# Nanobody substitutions against a Salibacterium PD(D/E)XK endonuclease domain-containing protein

The starting nanobody covered a mixed surface of its target, a PD(D/E)XK endonuclease domain-containing protein from Salibacterium: hydrophobic strand residues, a short helix and arginine-bearing loops. All structures here were computed, and every statement about binding came from a prediction rather than a measurement.

Target sequence: MAHKTAITGEVSELTVDRILLANGWQVSKPVVAEAYDRVVIDPANERRLKAQIKTMRVREDRDGALVIPATKGNGSPYTAEDCDLMIGVLGETIYVTETRGILEYWSDETTASQRWVSMEMPRPAGEMLVH

Starting nanobody: QVQLQESGGGLVQAGGSLRLSCTYSGQIGSIESIGWFRQAPGKERETVATIIVFFNQPQYADAVKGRFTISRDNAKDTVYLEMNSLKPEDTAVYYCASILFSDDGSDRINWGQGTQVTVSS

In silico complex, binder last:
Amino acid sequence: MAHKTAITGEVSELTVDRILLANGWQVSKPVVAEAYDRVVIDPANERRLKAQIKTMRVREDRDGALVIPATKGNGSPYTAEDCDLMIGVLGETIYVTETRGILEYWSDETTASQRWVSMEMPRPAGEMLVH
Amino acid sequence: QVQLQESGGGLVQAGGSLRLSCTYSGQIGSIESIGWFRQAPGKERETVATIIVFFNQPQYADAVKGRFTISRDNAKDTVYLEMNSLKPEDTAVYYCASILFSDDGSDRINWGQGTQVTVSS
């Protein structure tokens, strides 16, 4: 039964949506299937960027290295023609990196936030901007 | 290949300020992250502040947040570290480094020669 895998993927996408929105990003979803999951707008520079979202893996055989998988079903990597960003989800943290046309993005646990932009829900998150 | 040259280190009293500069050259289009690391005697090298180039996003170690500011001047191919409210614990050799990420997690890091910062009490 493949329903659990589809739910896990959707939960990862919703986690990214929640965290991006809470950090001031704009998030849009394409109506039809595309090579990217979202179009996002970075609040710091207003760039419109196509994002592919992936659940991260932890490689215990490599001292807990963090991996953002970036391989399509046909074995080829996501490229800059497919998306501008790869976004990895690990629990309540997301990691954002530029798409470089490689099959996997690796970091050790201690340097991940130096390699990739990391985001979590802001604290305190209670302030509301009224516009 | 990227070459990096630091300057601006020195001796300063606690509470003082310094500005470090790092000029980079060579294959600078391959730089994906750039910034400052430090190593105190008997300790491991640690990150101080970096900029992820694609996002132009500064990132800081907790120990320096609110005191240090990293910035980049693309016209001069230079990255700066403004260090304020310096403490004796900030004494270290400061290294500029550029990072090109790899697909297997084995990054290519180019290091500068280092510049000594000494904060006296």

Numbering runs sequentially along each chain, without an antibody scheme, and all substitutions were in the binder. Initially, its CDR2 lay over target Leu49, Leu85, Val96 and Val117, while CDR1 and CDR3 formed salt bridges with target Arg100 and Arg115, respectively.

## 1. S33G, I52F and F101W

Binder Ser33 (CDR1) grazed target Gln114, Ile52 (CDR2) rested on target Trp116 and Val117, and Phe101 (CDR3) lay against target Arg115. Relative to the starting design, the predicted effect was negative. The variant could not be placed reliably, and no single substitution could be blamed.

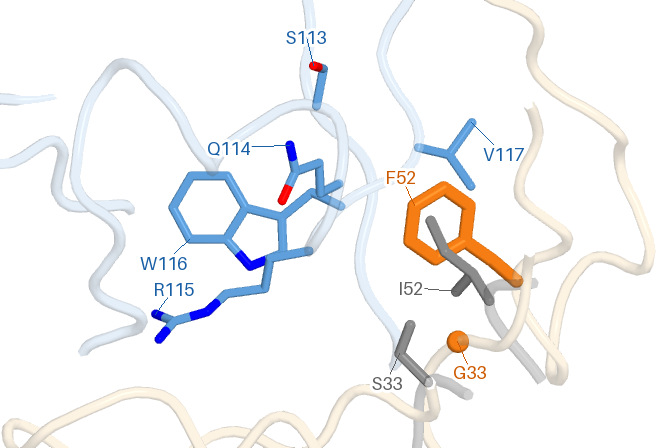
I52F and S33G near target Gln114, Trp116 and Val117, with old side chains gray, new ones orange and target residues blue. The close-ups each come from a single predicted structure, whose polar contacts are dashed; the discussion ignores those that don't recur across predictions.

## 2. F54M

In CDR2, Phe54 touched target Leu49, Leu85 and Glu98, and its backbone hydrogen-bonded to target Arg47. Methionine had a negative predicted effect and left the binding geometry uncertain. A flexible chain may fill this patch less well than a flat ring.

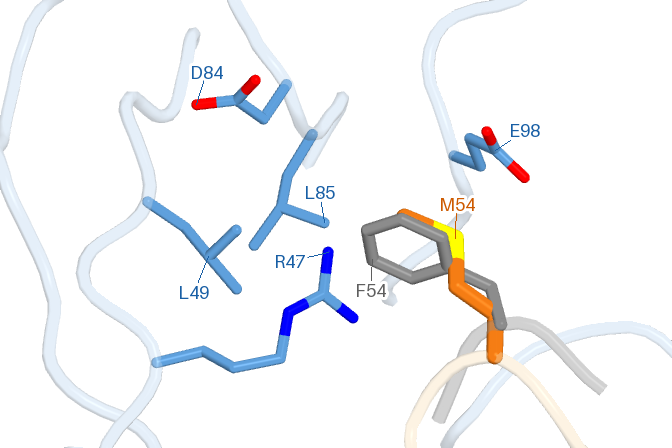
F54M beside target Arg47, Leu49, Leu85 and Glu98.

## 3. D104E

Asp104, in CDR3, only brushed target Arg62 and Trp106. The predicted effect of lengthening it was strongly positive, and this variant became the running best.

The Glu104 backbone bonded to target Arg62, and the binder shifted. Its Glu32 gained a salt bridge with target Arg115, while Ser33 and Ile52 engaged target Gln114; binder Phe101 left Arg115. The gain probably reflected this repositioning, although the contacts did not explain how one extra methylene caused it.

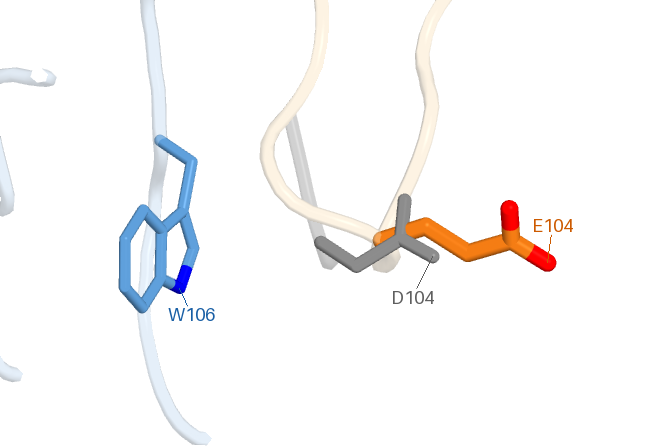
D104E near target Trp106.

## 4. S106G and D107G

In CDR3, Ser106 had no lasting contact. Asp107 formed a salt bridge with target Arg115 and hydrogen bonds to target Ser107, Thr111 and the Asp108 backbone, but sat near Asp108's negative charge. The pair had a positive predicted effect and entered the running best.

The glycines hardly touched the target, yet the backbones of binder Glu104 and Gly105 now bonded to target Trp106, and that of Gly29 to target Arg100. Added flexibility or relief of charge repulsion may have let the loop settle.

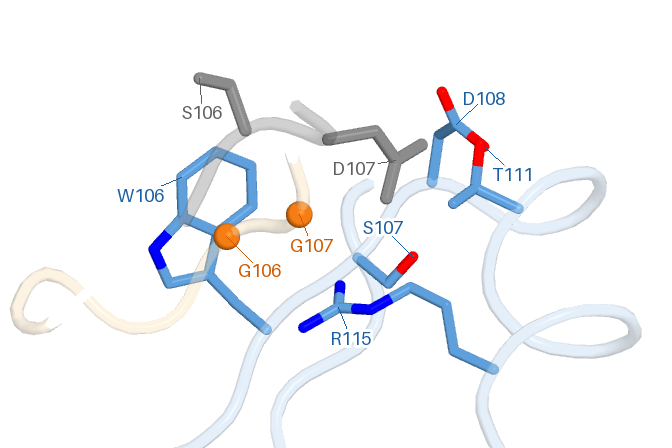
S106G and D107G near target Trp106, Asp108, Thr111 and Arg115.

## 5. F101A

Binder Phe101 now rested against target Arg100 and Ile102. For alanine, the predicted effect was negative. It kept only the Arg100 contact, and binder Gly29 and Gln59 lost hydrogen bonds. New contacts, including a salt bridge from binder Glu32 to target Arg100, apparently could not replace the ring's nonpolar surface.

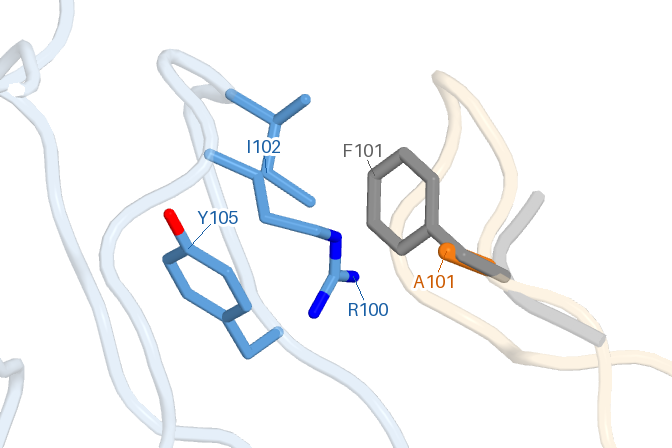
F101A beside target Arg100, Ile102 and Tyr105.

## 6. F54Y

Binder Phe54 contacted target Arg47, Leu49, Leu85 and Glu98. Adding a hydroxyl had a neutral predicted effect, so the running best stood. Tyrosine lost Leu49 but kept the rest, including the backbone bond to Arg47, suggesting that the shared ring was what mattered.

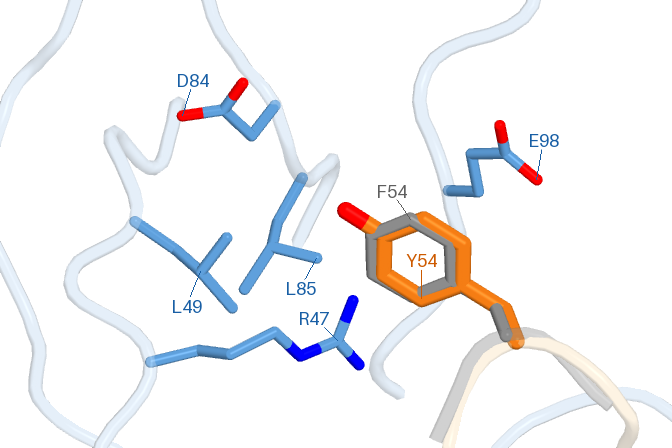
F54Y among target Arg47, Leu49, Leu85 and Glu98.

## 7. F54Y, E104D and I109R

Binder Phe54 occupied the same patch, Glu104 bonded through its backbone to target Trp106, and Ile109 (CDR3) had no persistent partner. Together the substitutions had a positive predicted effect, and all were carried forward.

Tyr54 behaved as before, Asp104 kept the backbone bond while also leaning on Trp106, and Arg109 hydrogen-bonded to target Gln114. Binder Gly106 gained a backbone bond to target Arg115, while Gly29 lost its bond to Arg100. Since F54Y alone had been neutral, the CDR3 changes plausibly contributed, though neither was isolated here.

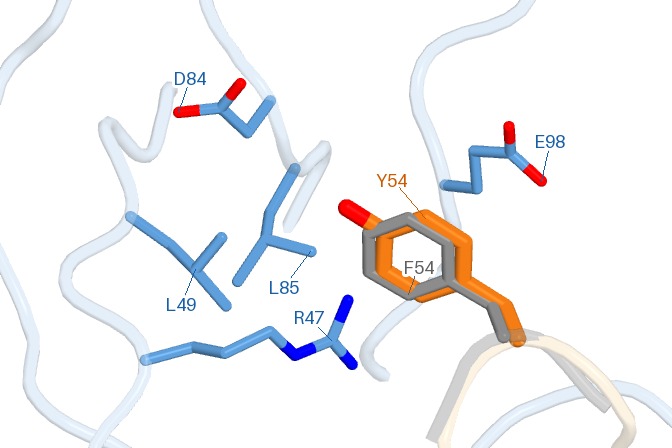
F54Y with target Arg47, Leu85 and Glu98.

## 8. G105M

In CDR3, Gly105 made backbone hydrogen bonds with the target's Trp106 backbone and with Arg115. The predicted effect came out negative. Methionine merely skimmed both residues, binder Asp104 lost hold of Trp106, and binder Phe101 lost a contact with target Tyr105. This close backbone approach probably needed glycine's small size or flexibility.

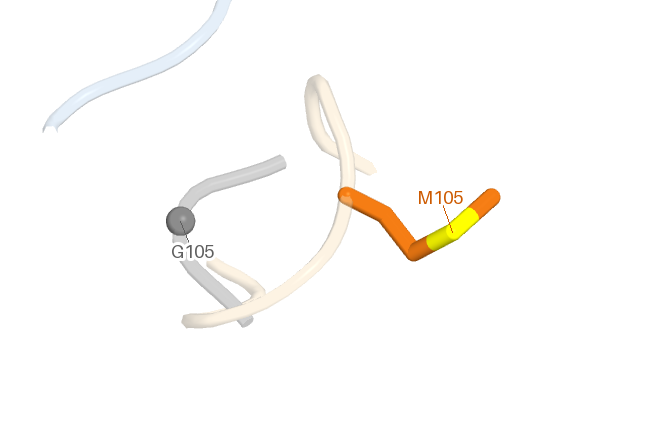
G105M, with the old binder laid onto the new pose and no target residue close enough to draw.

## 9. I28T

Ile28, in CDR1, had no sustained target contact. The predicted effect of threonine was neutral, and it was not kept. It made no steady contact either, consistent with a position outside the interface.

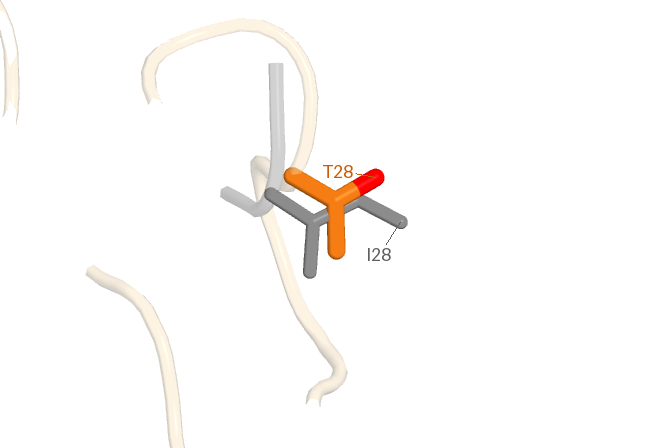
I28T, with no target residue near enough to draw.

## 10. S33G

Binder Ser33 hydrogen-bonded to the backbone of target Gln114. Removing its side chain had a strongly negative predicted effect, and no dependable arrangement of the complex emerged. The hydroxyl may have anchored CDR1 to the helix, or glycine may have loosened the loop.

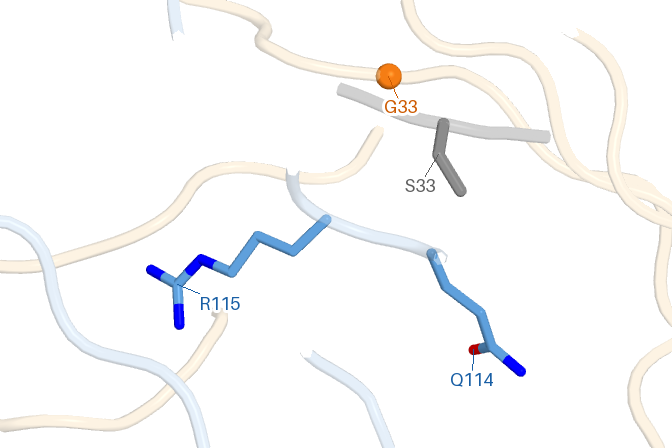
S33G beside target Gln114 and Arg115.

## 11. Y54F and P58L

Binder Tyr54 lay against target Arg47, Leu85 and Glu98, while Pro58 (CDR2) had no regular contact. With a neutral predicted effect, the running best stayed unchanged. Phe54 reproduced tyrosine's contacts and Leu58 found no partner, which probably explained the tolerance. Elsewhere, binder Ile99 gained contact with target Gln114, and Gly106 lost its bond to target Arg115.

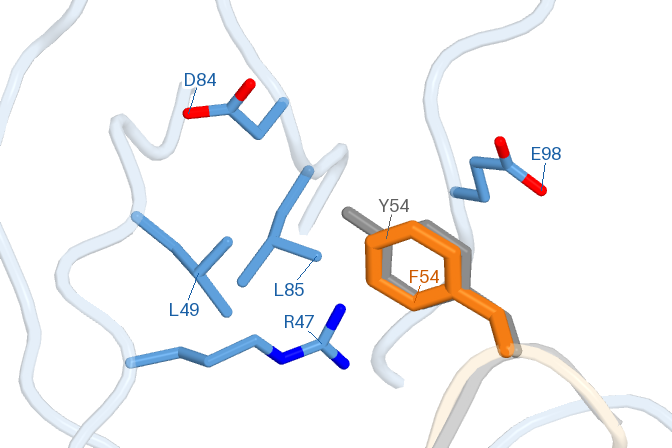
Y54F near target Arg47, Leu85 and Glu98.

## 12. Y54F and F101A

Binder Tyr54 held those same contacts, and Phe101 spanned target Arg100, Ile102 and Tyr105. Here the predicted effect was negative. Phe54 preserved its patch, whereas Ala101 reached only Arg100. Given variants 5 and 6, losing the ring at 101 was the likelier cause.

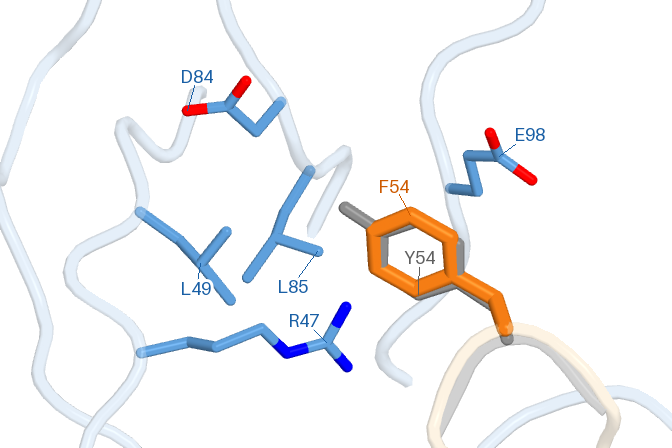
Y54F alongside target Arg47, Leu85 and Glu98.

## 13. I52F, Q59Y and G105P

Binder Ile52 nestled against target Gln114 through Val117, Gln59 (CDR2) bonded to the target's Ser113 backbone, and Gly105 bonded to target Trp106 and Arg115. The combined predicted effect was strongly negative.

Phe52 kept the same neighbors, but Tyr59 lost its bond. Pro105 retained a bond to Arg115 and gained others to target Ser107 and Asp108, yet binder positions 104 and 105 both lost their bonds to Trp106. Proline lacks a backbone NH and may have reshaped the loop, though its share of the loss was unresolved.

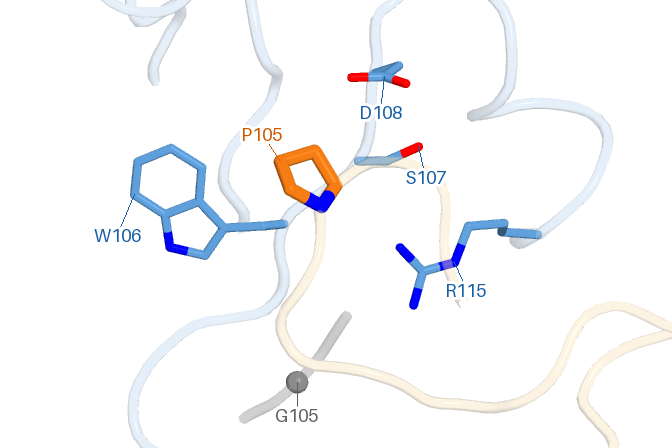
G105P near target Trp106, Ser107, Asp108 and Arg115, with the old binder laid onto the new pose.

## 14. Y54S and F101S

The binder's Tyr54 ring covered target Arg47, Leu85 and Glu98, and its Phe101 ring covered target Arg100, Ile102 and Tyr105. Two serines produced a strongly negative predicted effect. Ser54 touched only Glu98, Ser101 scarcely reached Arg100, and CDR3 loosened from target Trp106. Small polar side chains probably left both patches poorly covered.

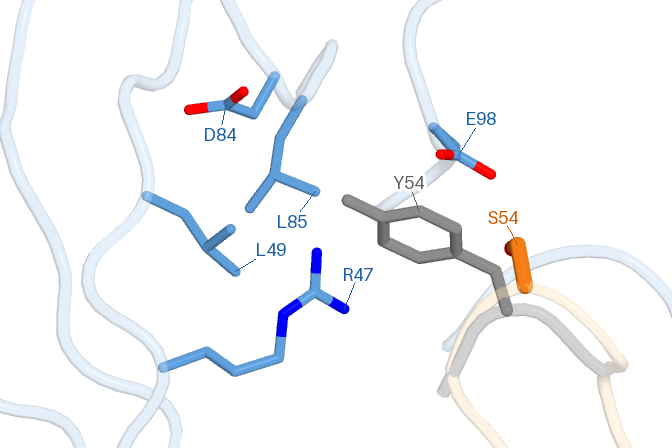
Y54S near target Arg47, Leu85 and Glu98.

## 15. E32A and F101S

Glu32, in CDR1, formed a salt bridge with target Arg115, and binder Phe101 sat on target Arg100, Ile102 and Tyr105. The predicted effect proved strongly negative. Ala32 made no stable contact, Ser101 had only a backbone bond to Arg100, and binder Gly105 and Gly106 lost their bonds to Arg115. Losing the charge pair and losing the ring could both have contributed.

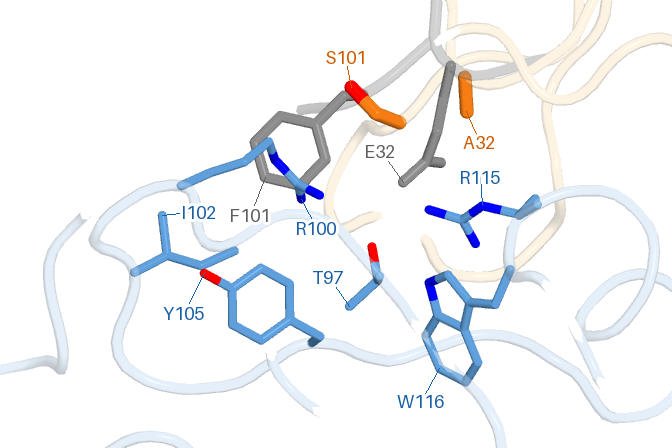
E32A and F101S near target Arg100, Ile102, Tyr105 and Arg115.

## 16. E32Y and I52Q

Binder Glu32 paired with target Arg115, while Ile52 lay along target Gln114 through Val117. For this pair, the predicted effect was strongly negative, and the variant's placement was unreliable. Removing the negative charge or putting a polar amide against Trp116 and Val117 might have been responsible.

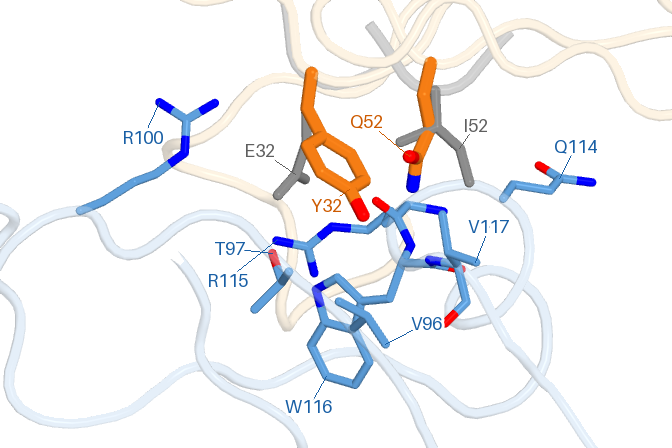
E32Y and I52Q near target Arg115, Trp116 and Val117, with the variant laid onto the earlier design's pose.

## The overall best design

Variant 7 was best overall, with a confidently modelled interface and far better predicted binding than the start. It carried F54Y, S106G, D107G and I109R, with position 104 back at aspartate.

Final nanobody: QVQLQESGGGLVQAGGSLRLSCTYSGQIGSIESIGWFRQAPGKERETVATIIVYFNQPQYADAVKGRFTISRDNAKDTVYLEMNSLKPEDTAVYYCASILFSDDGGGRRNWGQGTQVTVSS

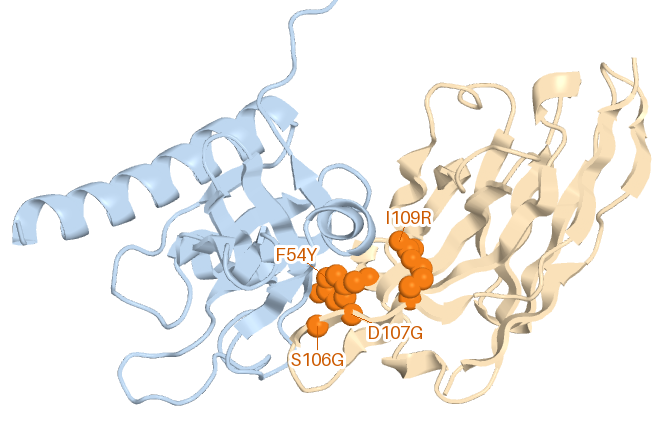
The final complex, with the target pale blue, the binder pale orange and side chains differing from the start as orange spheres.

## What this target wants from a binder

The predictions favored aromatic rings at two binder positions: phenylalanine or tyrosine at 54, against target Arg47, Leu85 and Glu98, and phenylalanine at 101, against target Arg100, Ile102 and Tyr105. Binder Ile52 and Phe55 supplied further hydrophobic contact around target Val117, although 52 was changed only in combinations and 55 never.

Along the target helix, they favored binder Ser33 bonding to the Gln114 backbone. Glu32 paired with target Arg115, Gln59 with Ser113 and Arg109 with Gln114, though none was tested alone. In CDR3, glycines at 105 to 107 accompanied close backbone bonding to target Trp106 and Arg115.

The predictions argued against glycine at binder position 33, methionine at 54 or 105, and small side chains at 101. Combinations that removed Glu32 or replaced Ile52 also fared poorly.